# A minibinder interface on restriction endonuclease subunit R

A phenylalanine projects from a helix of the target, restriction endonuclease subunit R from Crocinitomicaceae, into a cluster of mostly aromatic side chains on an 80-residue minibinder. All structures and outcomes here are computed, and experiments might show otherwise.

Target sequence: MEPLNLPNANLRLKKKNRRLYVWCIVRKKELICTPEEWVRQHFIHYLVNYRKIPIGLISSEFSLNYNGILKRADIVVFKKNTEPILIVECKAPNINLNQKTIFQIAQYNFKLNAKYLCLTNGLDHFYCEINTENGNINNIDEIPLDLVD

Starting binder: LSEKILKKLYKVMYRLFKKNKKLEKKLFKLFDKAFKKGIPSFKGMKKLIKKVRKLINKVYKEEVKELKKLKKEVEEEEKQ

Predicted starting complex, target first:
């Protein structure tokens, strides 16, 4: 797997019949370790181990319902009061991203109303802050250290 | 298509979603269709703006004015 621009993670890996699996600490099951899953698991461990976010405040493959239209957000981080605070979308490292690409995931925020969005391929990370009162978007370099509190 | 236009579109859509739950499904469908394959082209953005304007025309005069102004900005950028 390609080295990422994220802190080293102590991922639980298992090779079985020429296929790599990774343990997901949020979903509590083994997943096929695709390049995208490699990014997602590194980002989850970054949130837990570096940002000190309790695992219980992180959801993966979070379901959204727009009156019968189902969508899934990759990672959602919640505040202790149960309100969403951050939505993260992960892509494989070979997918080129830019700041504008974040607008593809902005639609999730019409329902979730999170303050921060993040788009990452594990090498480049793009963030924005959304004013939840009026919908103004400001690009930022990194999420704040006190995200959940 | 510039970030400035995308941010302005998002702001208008955000306000519409907050104001009227009855339009939520229709607005979401329009936004999702336009962004499904990536950031819309200039033509795709003009089409989205037109469809949103038609949907809200009876109810939200201020947002209609904002979308008309935004369409002009899209056209100006297209000429570049």
């Amino acid at each position: 797997m390609e080295p990422l621009n994220l802190p080293n993670a102590n991922l639980r890996l298992k090779k079985k019949n020429r296929r790599l699996y990774v343990w997901c600490i949020v979903r509590k099951k083994e997943l096929i370790c695709t390049p995208e899953e490699w990014v997602r698991q590194h980002f989850i461990h970054y949130l837990v181990n570096y940002r000190k976010i309790p695992i219980g405040l992180i959801s993966s493959e979070f379901s959204l319902n727009y009156n019968g239209i189902l969508k899934r957000a990759d990672i959602v981080v919640f505040k202790k009061n149960t309100e969403p605070i951050l939505i993260v979308e992960c892509k494989a490292p070979n997918i080129n991203l830019n700041q504008k690409t974040i607008f593809q995931i902005a639609q999730y925020n019409f329902k979730l109303n999170a303050k921060y969005l993040c788009l990452t391929n594990g090498l480049d990370h793009f963030y924005c802050e959304i004013n939840t009162e009026n919908g103004n978007i400001n690009n930022i370099d990194e999420i704040p250290l006190d995200l959940v509190d | 298509l510039s970030e400035k236009i995308l941010k302005k579109l998002y702001k208008v859509m955000y306000r519409l979603f907050k104001k009227n739950k009855k339009l939520e499904k229709k607005l979401f469908k329009l936004f999702d269709k336009a962004f499904k394959k990536g950031i819309p082209s200039f033509k795709g953005m003009k089409k989205l703006i037109k469809k949103v304007r038609k949907l809200i025309n009876k109810v939200y005069k201020e947002e209609v004015k904002e979308l008309k102004k935004l369409k002009k900005e899209v056209e100006e950028e297209e000429k570049q």

That residue is target Phe110. The site also includes Phe103 on the same helix, a segment running from Ile130 to Asn139, and an edge spanning Tyr66 to Lys71. Binder residues discussed here are numbered 60 or below, and target residues 66 or above. Each trial mutates the baseline, the best binder so far, and only improvements are carried forward.

## The central target helix and its flanks

In trial 1, the binder bearing p.Asp32Glu and p.Phe35Leu is predicted to engage the target less tightly than the starting baseline does. Both positions lie in binder helix 2. Glu32 keeps the salt bridge to target Lys71 but loses the hydrogen bond to Gln107, while Leu35 still meets Phe103. Either the longer acid or the missing ring could be responsible.

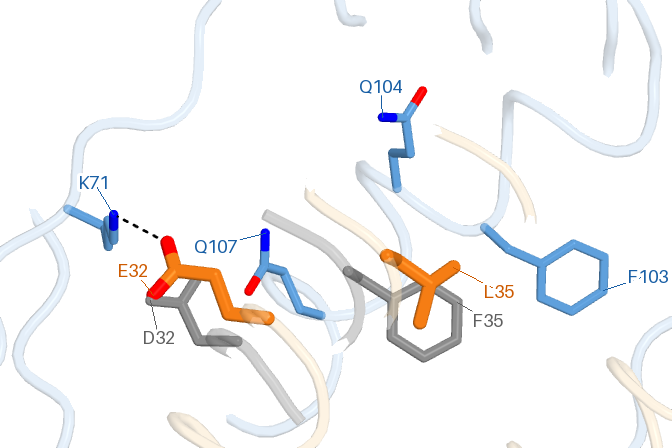
Binder p.Asp32Glu and p.Phe35Leu, with old side chains gray, new ones orange, and target Lys71, Phe103, Gln104 and Gln107 blue. Here and below, any dashes link polar atoms that lie close in one sampled model; only those that persist from model to model count as bonds in the text.

In trial 2, the modelled interface with p.Lys11Gln and p.Phe31Tyr is likely better than that of the baseline. Gln11, in helix 1, preserves the hydrogen bond to target Asn136. Tyr31 still lies against Gln107 and Phe110 and adds a hydrogen bond to the Phe103 backbone. A hydroxyl that anchors an already seated ring is a plausible benefit, although neither mutation is tested alone. Both are retained.

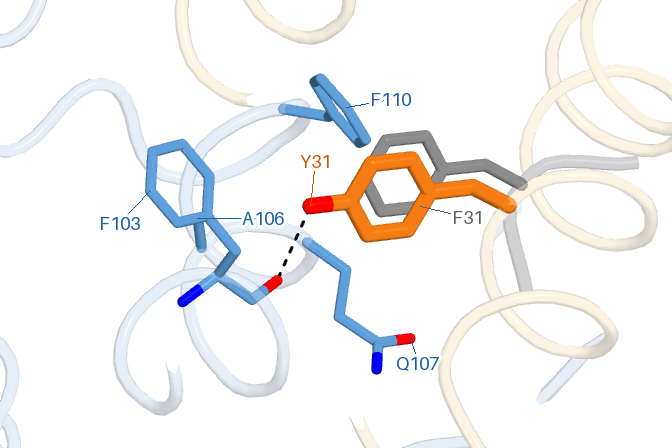
Binder p.Phe31Tyr beside target Phe103, Ala106, Gln107 and Phe110.

With p.Glu24Ala and p.Phe35Gln in trial 3, predicted binding ends up far worse. Alanine removes the salt bridge from binder helix 2 to target Lys111 and only grazes Tyr66. Gln35 rests against Gln104 but gives up the contact with Phe103. Lost charge pairing and lost nonpolar burial may both contribute.

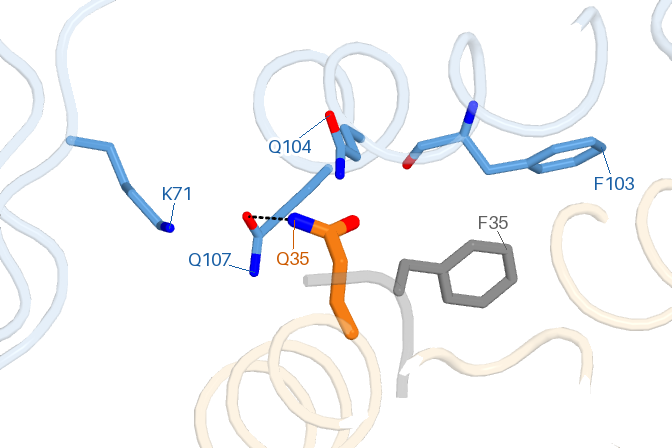
Binder p.Phe35Gln with target Lys71, Phe103, Gln104 and Gln107.

In trial 4, the binder carrying p.Glu3Trp and p.Lys7Gln is expected to hold the target more tightly than the baseline does. Near the start of helix 1, Trp3 trades a hydrogen bond to target Asn139 for contacts with Ile102, Phe103 and Ile137, a nonpolar patch that appears suited to an indole. Gln7 adds hydrogen bonds to the backbone of Gly135 and Ile137, as befits an amide that can both donate and accept. The pair enters the baseline.

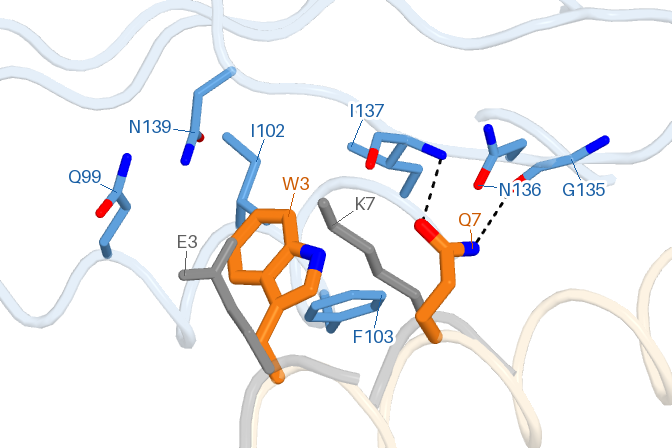
Binder p.Glu3Trp and p.Lys7Gln with target Ile102, Phe103, Gly135, Ile137 and Asn139.

The computed interface for p.Leu6Val and p.Lys18Ile, in trial 5, is likely much worse than the baseline's. In helix 1, the shorter Val6 retains target Phe103 but no longer reaches Lys100, and position 18 remains marginal near Thr132 and Glu133. Elsewhere, binder Met13 loses Phe110 and Asp32 loses Gln107. Both new residues are β-branched, which may also suit the helix poorly.

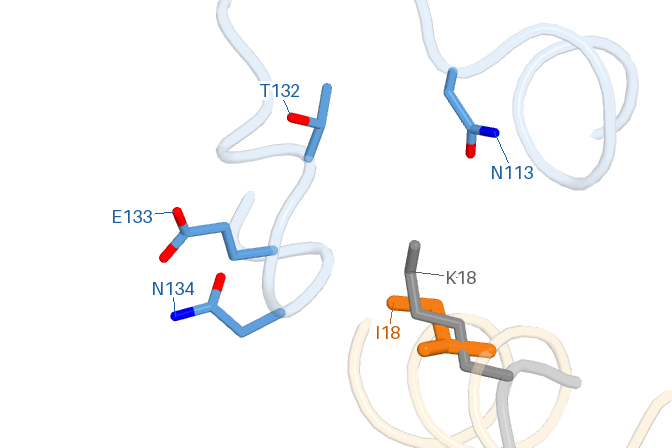
Binder p.Lys18Ile near target Asn113, Thr132, Glu133 and Asn134.

## The rims at target Lys100 and Asn67

Trial 6 combines p.Ser2Asp, p.Lys25His, p.Lys36Leu and p.Ile39Leu, and the design is predicted to bind far worse. Binder position 2 stays peripheral. His25 gains hydrogen bonds to the backbone of target Tyr66 and Asn67, and the Leu36 backbone bonds to Gln104. Against this, loop residue Leu39 loses Thr101, Tyr10 loses Ile130 and Asp32 loses Gln107. The new bonds apparently fail to compensate, but no single mutation can be blamed.

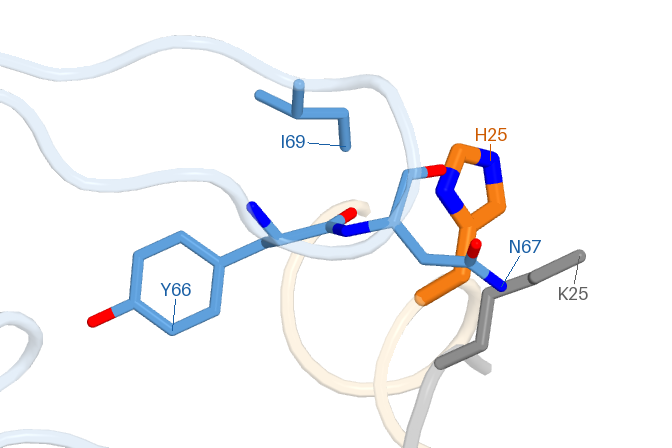
Binder p.Lys25His alongside target Tyr66, Asn67 and Ile69.

In trial 7, the binder bearing p.Leu6Met and p.Lys25Ser is modelled to engage about as tightly as the baseline. Met6 spans target Lys100 and Phe103 just as leucine does, suggesting that another long nonpolar chain can serve. Ser25 stays against Asn67 and forms a hydrogen bond with it. Neither is adopted.

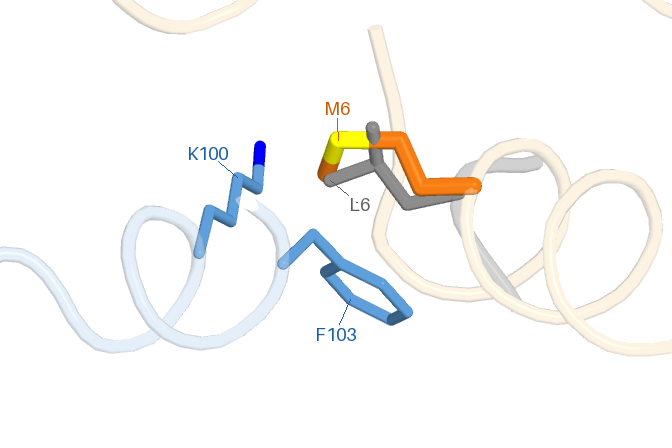
Binder p.Leu6Met beside target Lys100 and Phe103.

For p.Leu1Phe, p.Trp3Leu, p.Lys25Tyr and p.Asp32Glu in trial 8, the predicted interface is likely far poorer than the baseline's. Binder Phe1 keeps its backbone bond to target Lys100, and Tyr25 adds contact with Ile69. Leu3, however, gives up Gln99, Ile102 and Ile137, while Glu32 again loses Gln107. Leucine may be too small to cover the patch that tryptophan occupies, though the effects are not separated.

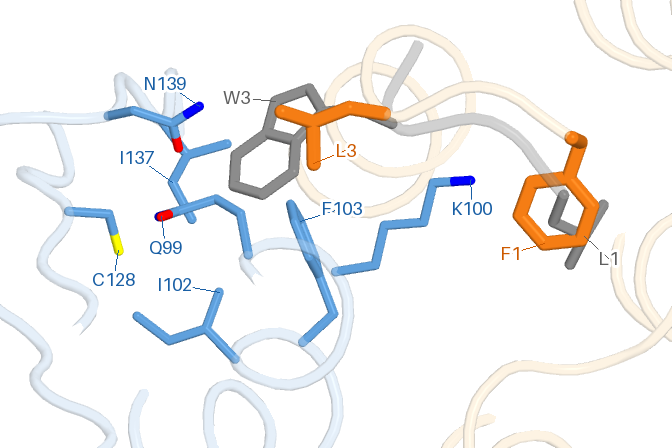
Binder p.Trp3Leu and p.Leu1Phe with target Gln99, Lys100, Ile102, Phe103 and Ile137.

As for p.Leu6Glu and p.Gly38Leu in trial 9, computed binding is far worse. The binder cannot be placed reliably, so its new contacts are unknown. In the baseline, Leu6 lies against target Lys100 and Phe103, and Gly38 only skims Gln104. A charge beside the aromatic ring could be costly, as could replacing a flexible loop glycine.

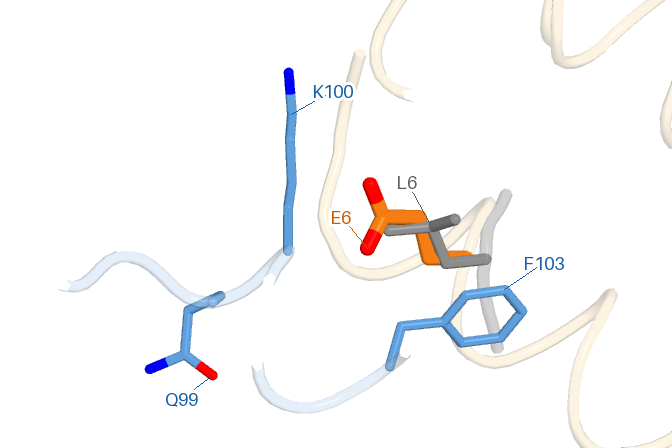
Binder p.Leu6Glu with target Gln99, Lys100 and Phe103.

## Target Phe110, the adjacent loop and Lys71

In trial 10, the binder with p.Tyr14Asn and p.Phe35Leu is predicted to engage less tightly than the baseline. Tyr14, in helix 1, bridges target Phe110 and the region from Thr132 to Gly135, with hydrogen bonds to Asn113 and the Thr132 backbone. Asn14 retains only Phe110. Leu35 keeps Phe103 and its backbone bond to Gln104 but no longer nestles against that residue. Both smaller side chains probably bury less surface.

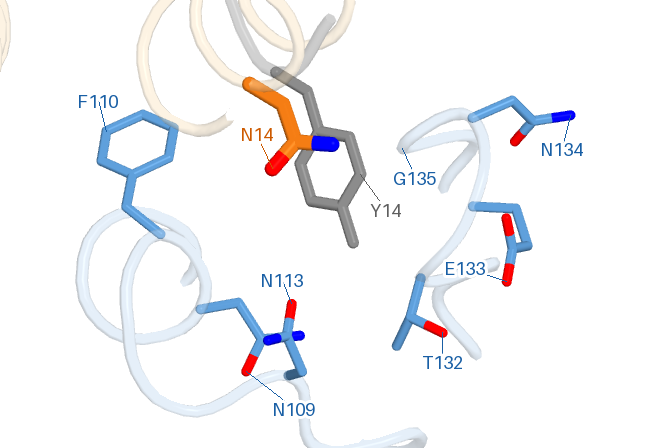
Binder p.Tyr14Asn among target Phe110, Asn113, Thr132, Asn134 and Gly135.

In trial 11, the modelled interface for p.Tyr14Phe, p.Phe17Met, p.Glu24Asp and p.Ile39Val likely improves on the baseline. Phe14 lacks the tyrosine's hydrogen bonds but covers the same target residues plus Glu133, suggesting that the ring matters more than the hydroxyl. Met17 keeps Phe110 while leaving Tyr66, Asp24 gains a hydrogen bond to Asn67, and Val39 maintains Lys100 and Thr101. The mutations are carried forward together, with their individual contributions unresolved.

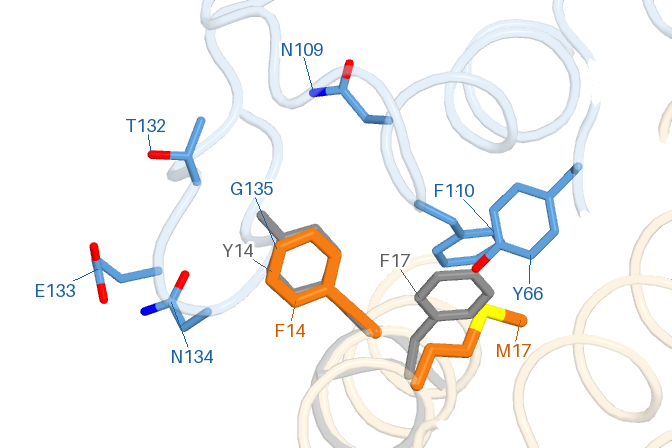
Binder p.Tyr14Phe and p.Phe17Met with target Tyr66, Phe110 and Thr132 through Gly135.

With p.Asp32Ser and p.Leu48Ala in trial 12, the design is expected to bind worse. Binder Ser32 exchanges the salt bridge to target Lys71 for a hydrogen bond to Gln107. Position 48, in helix 3, has no persistent target contact before or after, so any cost of alanine is presumably indirect, perhaps through the binder's own packing.

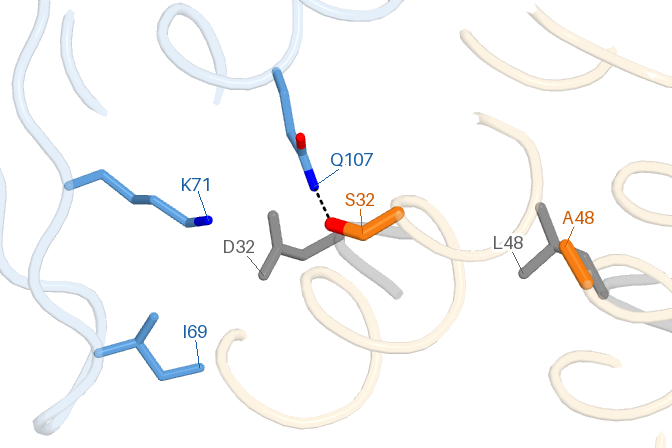
Binder p.Asp32Ser and p.Leu48Ala, shown with target Ile69, Lys71 and Gln107.

In trial 13, the binder bearing p.Met13Phe and p.Met17Ile is predicted to hold the target about as tightly as the baseline. Both helix 1 positions touch target Phe110 before and after. This edge of the cluster seems to accept different nonpolar shapes, and the baseline keeps its methionines.

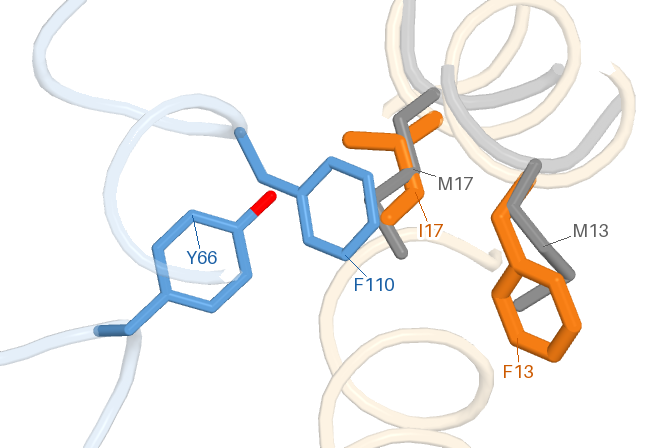
Binder p.Met17Ile and p.Met13Phe near target Tyr66 and Phe110.

The computed interface for p.Met13Phe, p.Asp32Ser and p.Val52Leu, in trial 14, is likely on a par with the baseline's. Here Ser32 forms hydrogen bonds to target Lys71 as well as Gln107, which may offset the lost salt bridge. Binder Phe13 maintains contact with Phe110, although Phe14 loses it, and position 52 in helix 3 stays off the interface. The baseline is unchanged.

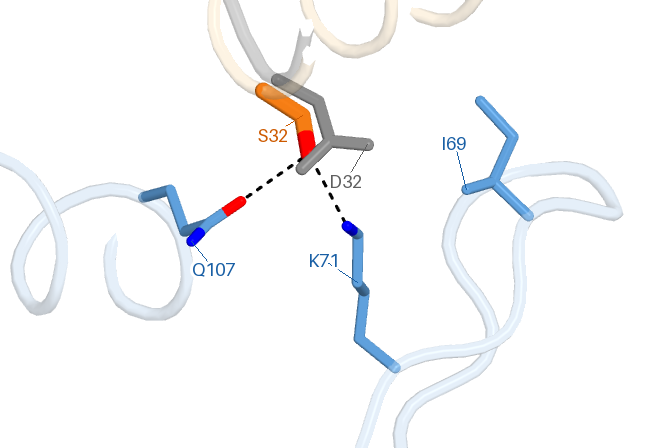
Binder p.Asp32Ser beside target Ile69, Lys71 and Gln107.

## The target strands on either side of the helix

Trial 15 introduces p.Ser2Lys, p.Gln7Met, p.Phe28Met and p.Phe35Trp, and predicted binding ends up much weaker. Binder Lys2 remains marginal. Met7 keeps the neighbours of glutamine but lacks its hydrogen bonds to the backbone of target Gly135 and Ile137, and binder Gln11 loses its bond to Asn134. In helix 2, Met28 loses Lys71, whereas Trp35 extends to Lys100 and Thr101. The extra bulk apparently cannot make up for the losses.

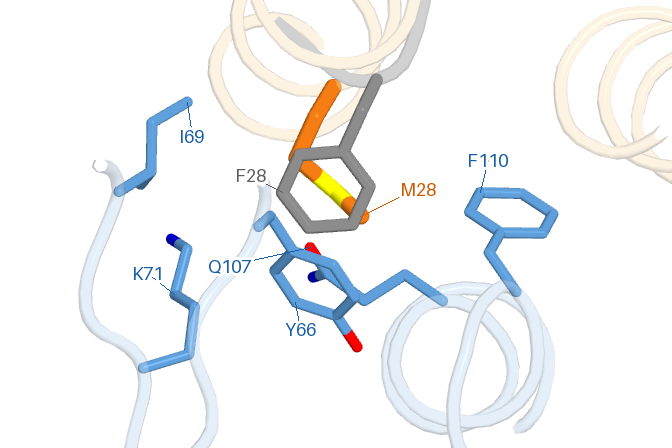
Binder p.Phe28Met among target Tyr66, Ile69, Lys71, Gln107 and Phe110.

In trial 16, the binder carrying p.Ser2Asp, p.Trp3Ile and p.Asp24Trp is modelled to engage far less tightly than the baseline. Asp2 only brushes target Lys100, and Trp24 replaces the Asn67 hydrogen bond with contacts to Tyr66 and Phe110. Ile3 loses Ile102 and Ile137, while binder Gln7 loses its bond to Gly135. The parallel with Leu3 supports, without proving, a need for a large ring at position 3.

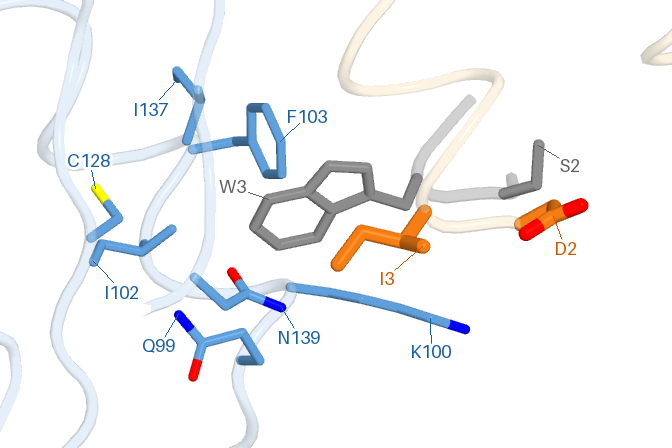
Binder p.Trp3Ile and p.Ser2Asp with target Gln99, Lys100, Ile102, Phe103 and Ile137.

## Around target Gln107

For p.Asp32Ser and p.Arg53Glu in trial 17, the predicted interface is likely about equal to the baseline's. Binder Ser32 again substitutes hydrogen bonds to target Lys71 and Gln107 for the salt bridge, in what looks like an even exchange. The charge reversal in helix 3 involves no lasting target contact. The baseline stands.

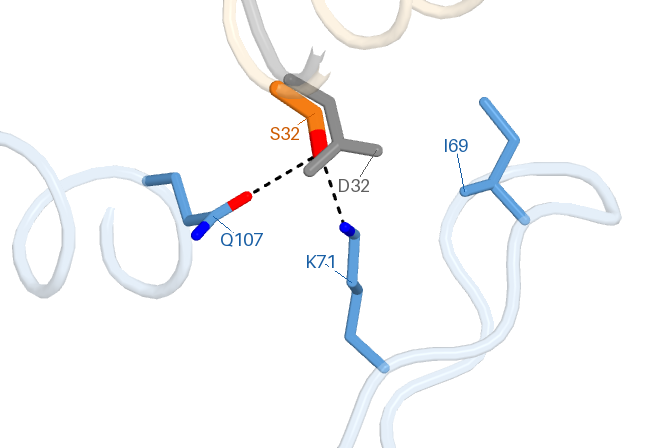
Binder p.Asp32Ser with target Ile69, Lys71 and Gln107.

With p.Asp32Ser, p.Arg53Glu and p.Tyr60His in trial 18, the design is predicted to bind better. Ser32 bonds to target Lys71 and Gln107 as in trial 17, and the two designs differ only at binder loop position 60. This points to His60, at least in this background, but neither it nor the tyrosine steadily touches the target, so the contacts do not explain the gain. All three mutations are kept.

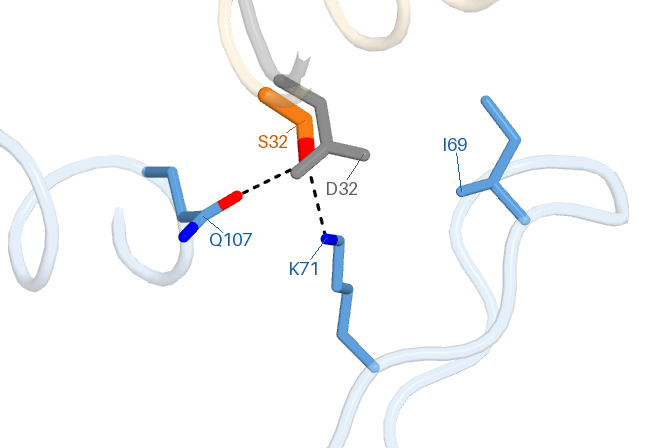
Binder p.Asp32Ser near target Ile69, Lys71 and Gln107.

In trial 19, the binder bearing p.Asp24Leu, p.Tyr31Asn and p.Val39Glu is expected to engage far less tightly than the baseline. Leu24 loses the bond to target Asn67 while reaching Phe110. Asn31 forfeits the Phe103 backbone bond and the Phe110 contact, and scarcely meets Gln107. Binder Phe14 and Phe28 also leave Phe110. Glu39 gains a salt bridge to Lys100 and a hydrogen bond to Asn98, but disruption of the aromatic cluster plausibly outweighs them.

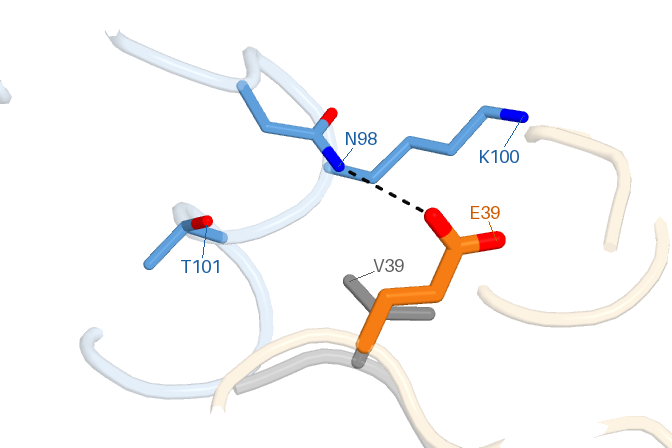
Binder p.Val39Glu beside target Asn98, Lys100 and Thr101.

## The whole interface

The best design is that of trial 18, which incorporates the mutations of trials 2, 4 and 11 and is predicted to bind far better than the start.

Final binder: LSWKILQKLYQVMFRLMKKNKKLDKKLFKLYSKAFKKGVPSFKGMKKLIKKVEKLINKVHKEEVKELKKLKKEVEEEEKQ

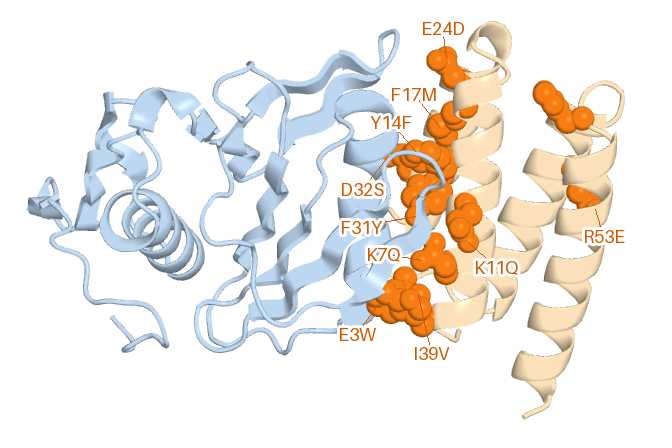
The final complex, with the target pale blue, the binder pale orange and side chains that differ from the start as orange spheres.

The predictions favor nonpolar cover over target Phe103 and Phe110, bordered by hydrogen bonds to the target backbone, although preferences at single positions are inferred from combined mutations. On the Phe103 side, they favor binder Trp3, leucine or methionine at position 6, and Phe35. Around Phe110, they favor rings at binder positions 10, 14, 28 and 31, with more freedom in nonpolar shape at 13 and 17. Binder Gln7, Tyr10, Gln11 and Tyr31 bond to the target backbone, while short polar residues suit position 24, facing target Asn67, and position 32, facing Lys71 and Gln107.

The changes to avoid, judging from the designs predicted to bind worse, are smaller aliphatic residues at binder position 3, valine or an acid at 6, glutamate at 32, nonpolar replacements at 7 or 24, and removal of the ring at 14, 28, 31 or 35. In these models, new contacts at the rim do not rescue a design that gives up central ones.